# Fitting a minibinder to a Zn-dependent protease

The surface this binder covers is a largely nonpolar stretch of helix and a neighbouring loop, where a proline and a cysteine lie next to two aspartates. It belongs to a Zn-dependent protease from Actinomycetes, and the 68-residue minibinder meets it with two helices.

Target sequence: MMEQRYETYERARLFFELRDPAEAARILEPLAEEQPGNRTVIELLGRAYFHSAQLSRAEETFRRLVDLDPCNAWAHEVLARTLERQSRPGEAEPFRKLALAMGGKTAY

Starting binder: HLTLRERRRRNGLNILARFLKLVLEAKADGEPRTAALFEAQYWKAFKRIAAEAPSVTPEEVLRFYRAL

Structure prediction before any mutation:
């Protein structure tokens, strides 16, 4: 069970590194549902959605990540980036300010 | 000369103070929805930081805020 989850995560990471983020997301979805508090899984799932242009799902996933990890500047930056890709820069601005307050970068 | 634990506590207090500054600036700018979002994130960050450093208190955050 724990070994199966680790192997599932590593398989998804492999597809992500091989530039198949849509497959990575498909592999990660059931794992993220089973482990809703696992920041490592949630982060990779959000990245997989983002890089496969599933922006609404990426936004939802990164909102979960900032809730789980509120001191994570990178998580706030990528949520802001996801909102900007959806043409919602006004909604992104607060998350960009939070990231800057934590010493985060403004560049993507 | 700070220990790793003390450095983490100081860094956490600085982050919280900066979040509090964002809350108060948004309120002063008449942006209640933005202020509410910053306050929600402040309390989530406070809970996370206080769980790792139980001596972190709102009074200490205010002290750091006043030093900004």
């Amino acid at each position: 069970m724990m070994e199966q989850r680790y192997e599932t995560y590593e398989r998804a990471r492999l597809f992500f590194e091989l530039r198949d983020p849509a497959e990575a997301a498909r592999i990660l979805e059931p794992l993220a549902e089973e482990q809703p508090g696992n920041r490592t899984v949630i982060e990779l799932l959000g990245r997989a959605y983002f890089h496969s242009a599933q922006l609404s799902r990426a936004e939802e996933t990164f909102r979960r990540l900032v809730d789980l990890d509120p001191c994570n500047a990178w998580a706030h930056e990528v949520l802001a980036r996801t909102l900007e890709r959806q043409s919602r820069p006004g909604e992104a601005e607060p998350f960009r300010k939070l990231a800057l307050a934590m010493g985060g970068k403004t560049a993507y | 000369h700070l220990t790793l634990r003390e450095r983490r506590r100081r860094n956490g207090l600085n982050i919280l103070a900066r979040f509090l500054k964002l809350v108060l600036e948004a309120k002063a700018d008449g942006e209640p929805r933005t202020a509410a979002l910053f306050e929600a994130q402040y309390w989530k960050a406070f809970k996370r930081i206080a769980a790792e450093a139980p001596s972190v208190t709102p009074e200490e955050v205010l002290r750091f805020y006043r030093a900004l």

All structures and binding effects described here are predicted, and none is measured. Each round makes one change to the parent, the best design so far, and only an improvement is carried forward.

## The loop edge and the helical patch

Round 1 makes Arg48Ala in the binder's second helix. The arginine forms a salt bridge with target Asp69, hydrogen-bonds to the Leu68 backbone and rests on Pro70, but also lies near the target's positively charged Arg39. The change yields a binder predicted to grip about as firmly as the parent. Alanine keeps only the Pro70 contact, so relief from repulsion may offset the lost attractions.

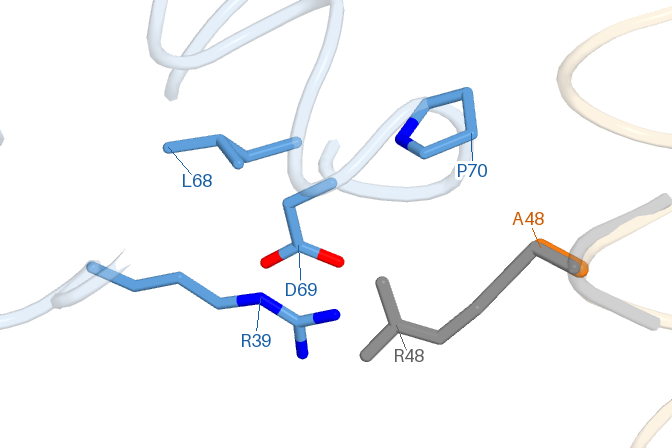
Arg48Ala, with the old side chain gray, the new one orange, and target Arg39, Leu68, Asp69 and Pro70 blue. The close-ups each come from a single predicted structure, whose polar contacts are dashed; the text follows the consensus of the predictions, so the two can differ.

Leu22Gly removes a first-helix side chain that lies against target Lys97 and Leu98. The predicted verdict is a greatly impaired binder. No reliable bound arrangement emerges, probably because glycine both removes nonpolar packing and loosens the helix.

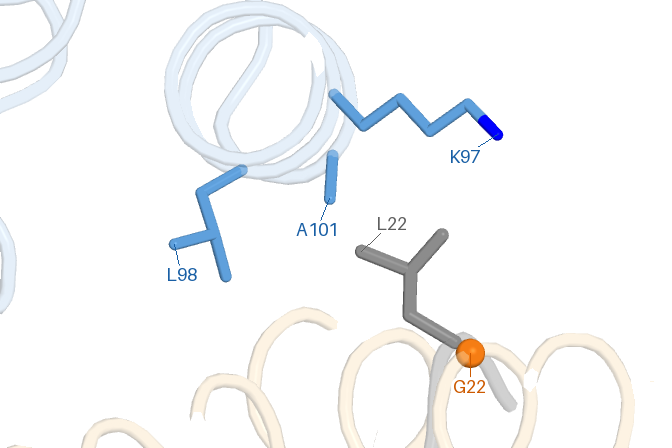
Leu22Gly, laid onto the parent's pose, with target Lys97, Leu98 and Ala101.

## The middle of the second helix

Ala45Ser adds a hydroxyl to a binder residue that only grazes target Pro70 and Cys71. Modeling suggests a large loss of affinity. The binder has no dependable placement, perhaps because the hydroxyl would be shielded from water without finding a partner.

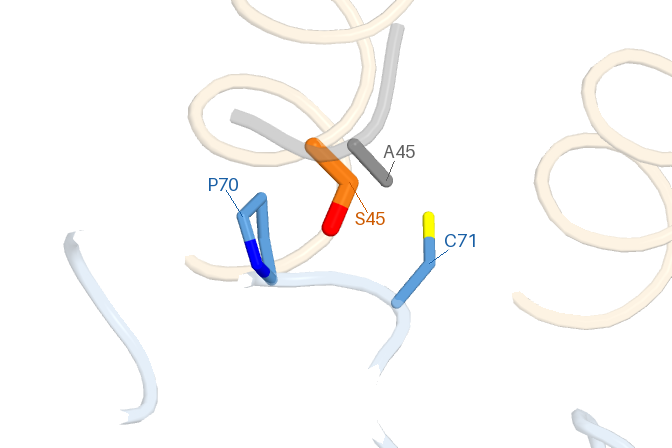
Ala45Ser beside target Pro70 and Cys71.

Ala45Lys replaces the same lightly touching methyl group with a long, charged chain. This yields a binder expected to hold far less firmly than the parent. The complex is again uncertain. Together, serine and lysine suggest a site intolerant of extra size or polarity.

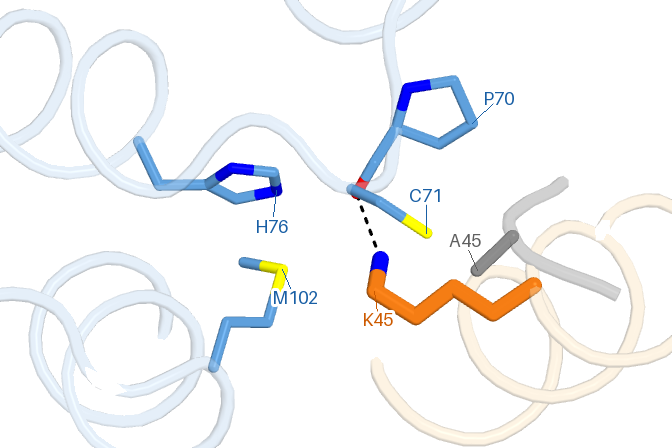
Ala45Lys with target Pro70, Cys71, His76 and Met102.

Gln41Asn shortens a binder side chain that hydrogen-bonds to target His76 and leans on Leu98. The computed verdict is an equivalent binder. Asparagine keeps both interactions, which likely explains why.

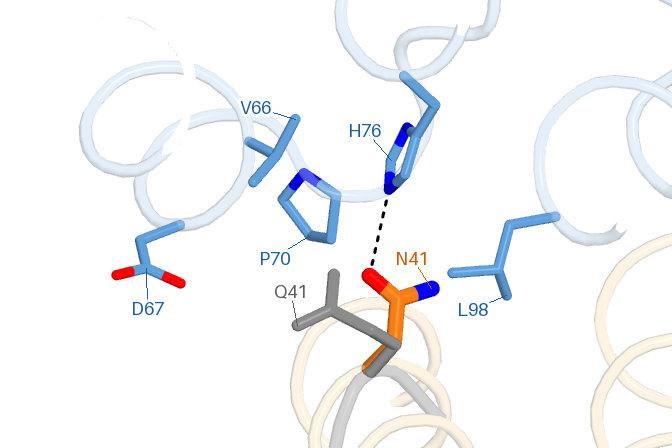
Gln41Asn with target residues including His76 and Leu98.

Lys44Val replaces the binder lysine that pairs with target Asp67 and lies along Pro70. In the model, the binder loses much of its affinity. No trustworthy pose remains to inspect, but valine cannot form the salt bridge and is less suited to a helix.

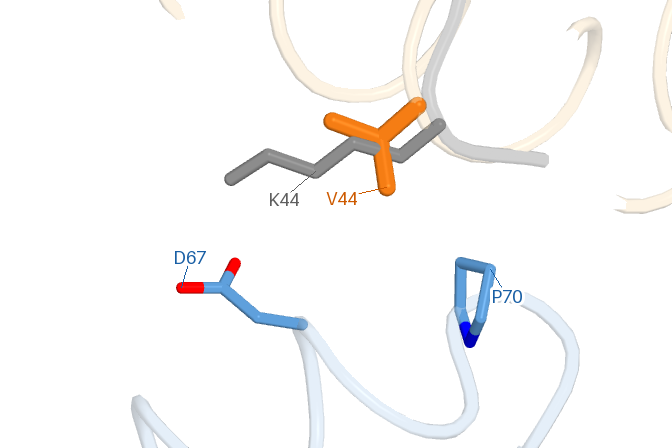
Lys44Val beside target Asp67 and Pro70.

## Around target Leu98 and Asp67

Phe19Tyr adds a hydroxyl to a first-helix ring that contacts target Leu98, Ala101 and Met102. The resulting binder is predicted to grip far more weakly than the parent. Its placement is unresolved, and a plausible cause is that this nonpolar site cannot accommodate a longer ring with a polar tip.

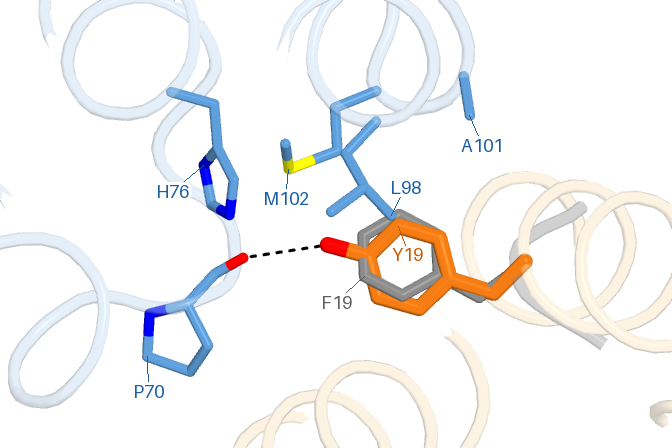
Phe19Tyr with target residues including Leu98, Ala101 and Met102.

Lys44Ile puts a larger branched hydrocarbon in place of the lysine touching target Asp67 and Pro70. The modelled verdict is a severely impaired binder. As with valine, no convincing complex forms. Both lack the charge and branch close to the backbone, so either feature could be responsible.

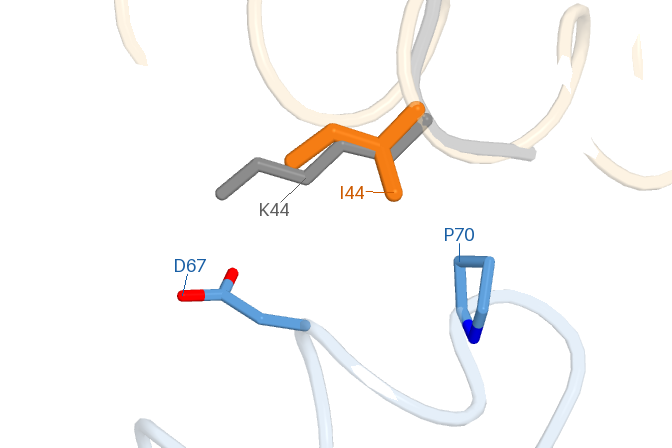
Lys44Ile beside target Asp67 and Pro70.

Phe19Ile exchanges the ring lying on target Leu98, Ala101 and Met102 for a smaller aliphatic group. Modeling suggests that the binder gains affinity, and this variant becomes the parent. Ile19 contacts only Leu98, so added contacts do not explain the gain. Taken with tyrosine, it suggests that a compact nonpolar group fits more comfortably.

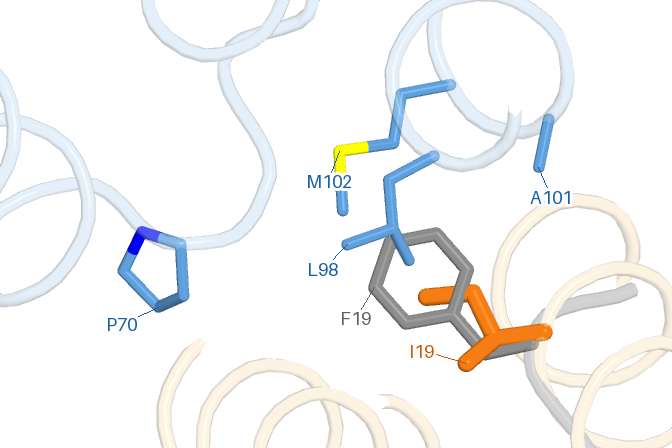
Phe19Ile with target Pro70, Leu98, Ala101 and Met102.

Gln41Thr replaces the amide that bonds to target His76 and touches Leu98. It yields a binder predicted to grip far more firmly than the parent, and Thr41 is carried forward with Ile19. Threonine keeps the Leu98 contact and gives up the hydrogen bond, while binder Thr34 now meets target Pro94. The short, branched side chain may let the helix settle better than either amide does.

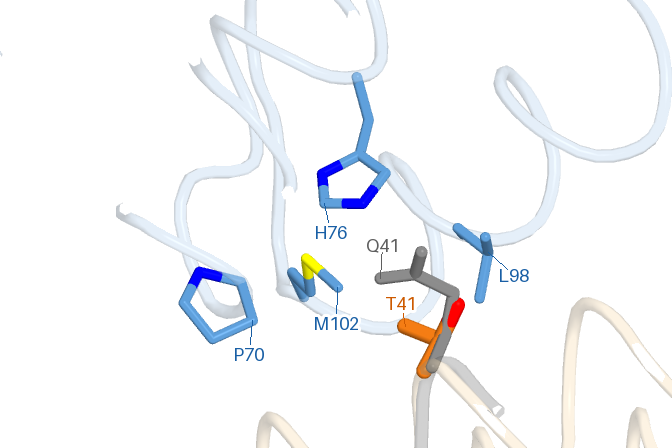
Gln41Thr with target Pro70, His76, Leu98 and Met102.

## Along the second helix

Arg48Ala returns on this new parent, where the arginine bonds to target Leu68 and Asp69, touches Cys71 and remains near Arg39. The predicted verdict is again an equivalent binder. Alanine merely brushes Pro70, suggesting that the arginine's interactions add little on balance.

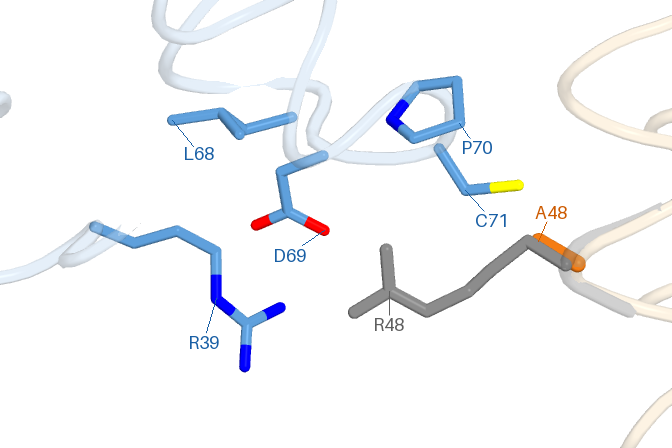
Arg48Ala with target Arg39, Leu68, Asp69, Pro70 and Cys71.

Trp43Arg changes a second-helix residue that has no lasting contact with the target. The binder gains computed affinity, and Arg43 joins Ile19 and Thr41 in the parent. Arginine makes no consistent contact either, so the interface does not explain the result. A charged, helix-friendly residue may simply suit this part of the binder.

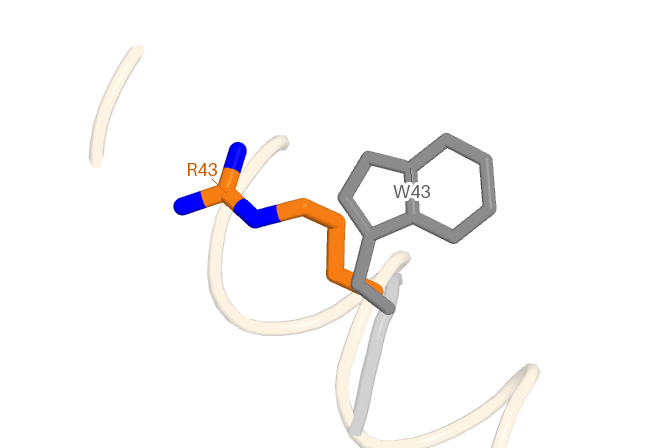
Trp43Arg, with no target residue close enough to be drawn.

Arg48Trp puts a broad ring in place of the arginine, which here engages target Leu68, Asp69 and Pro70 near Arg39. The binder is expected to hold about as firmly as the parent. Tryptophan lies across Asp69, Pro70 and Cys71, apparently trading polar interactions for packing of similar worth.

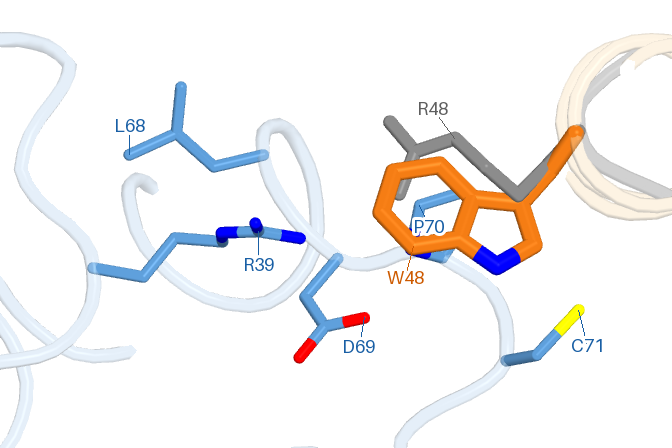
Arg48Trp with target Arg39, Leu68, Asp69, Pro70 and Cys71.

Leu37Trp enlarges a second-helix residue nestled against target Pro94 and Phe95. The modelled verdict is an impaired binder. Tryptophan keeps Phe95 but loses Pro94, probably because the rigid ring cannot follow the surface as leucine does.

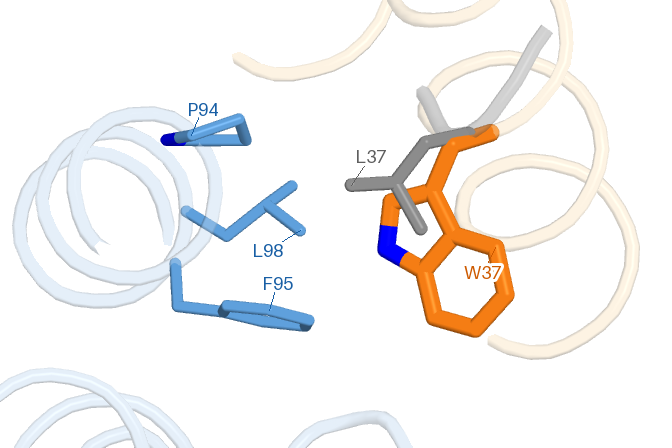
Leu37Trp beside target Pro94, Phe95 and Leu98.

Arg48His offers a small, mostly neutral ring where arginine reaches target Leu68, Asp69 and Pro70. Modeling suggests that the binder retains its affinity. Histidine touches only Pro70, and losing both the attraction to Asp69 and the repulsion from target Arg39 may again even out.

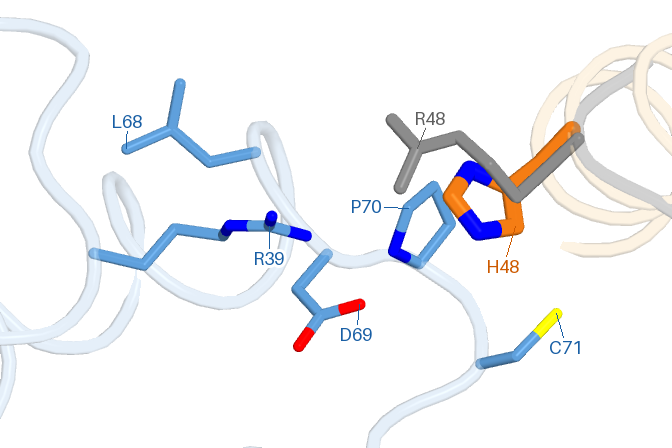
Arg48His with target Arg39, Leu68, Asp69, Pro70 and Cys71.

## The rim of the interface

Ile15Leu moves the branch point of a first-helix side chain resting on target Met102. This yields a binder whose predicted grip matches the parent's. Leucine keeps Met102 and also reaches target Cys71, but that added contact seems to be worth little.

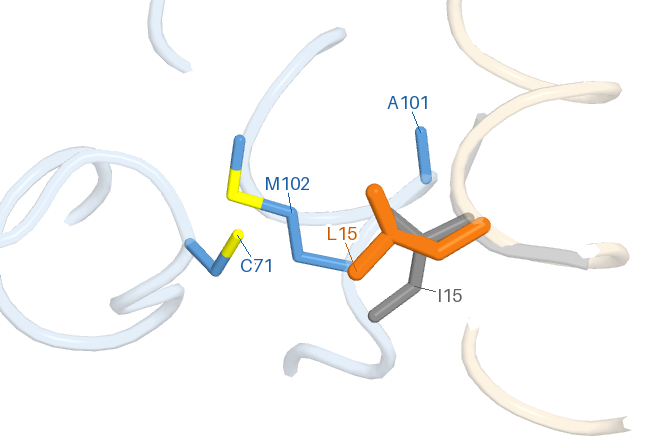
Ile15Leu beside target Cys71, Ala101 and Met102.

Arg18Glu reverses the charge of a first-helix residue that touches target Ala101 and hydrogen-bonds to its backbone. The computed verdict is an equivalent binder. Glutamate keeps the packing without the bond, which may matter little if water can take its place.

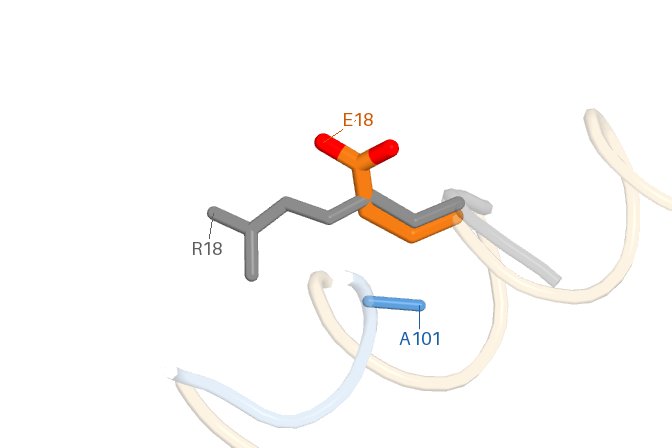
Arg18Glu beside target Ala101.

Arg48Lys preserves the charge of the residue contacting target Leu68, Asp69 and Pro70. In the model, the binder keeps its affinity. Lysine loses the backbone hydrogen bond but still pairs with Asp69, touches Pro70 and sits near target Arg39, so that bond appears dispensable.

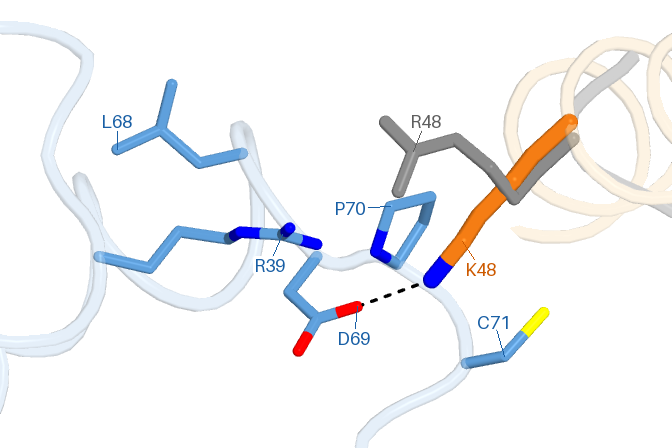
Arg48Lys with target Arg39, Leu68, Asp69, Pro70 and Cys71.

## The whole interface

The best design is Phe19Ile + Gln41Thr + Trp43Arg, predicted to bind far better than the start, with a confidently modelled interface.

Final binder: HLTLRERRRRNGLNILARILKLVLEAKADGEPRTAALFEATYRKAFKRIAAEAPSVTPEEVLRFYRAL

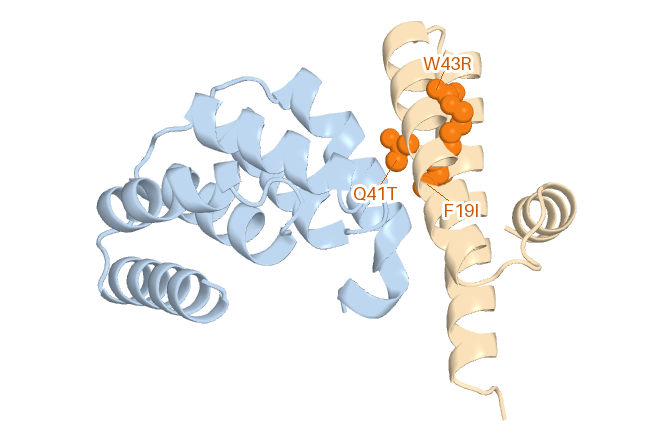
The final complex, with the target pale blue, the binder pale orange and the side chains that differ from the start as orange spheres.

The predictions favor a binder that covers the target's helical patch around Leu98 with closely fitting, mostly nonpolar side chains. On the binder, that means compact isoleucine at 19, leucine at 22 and 37, and threonine rather than an amide at 41. Binder Phe38 shares this patch and Ile49 meets target Cys71, though neither is varied here. Toward the loop, the predictions favor a small alanine at 45 and a lysine at 44 to pair with target Asp67. Away from the contact surface, they prefer arginine to tryptophan at 43.

Binder position 48 accepts every replacement tried, and 15 and 18 each accept the one tested, all without predicted gain. The models argue against glycine at 22, tyrosine at 19, tryptophan at 37, valine or isoleucine at 44, and larger, polar side chains at 45.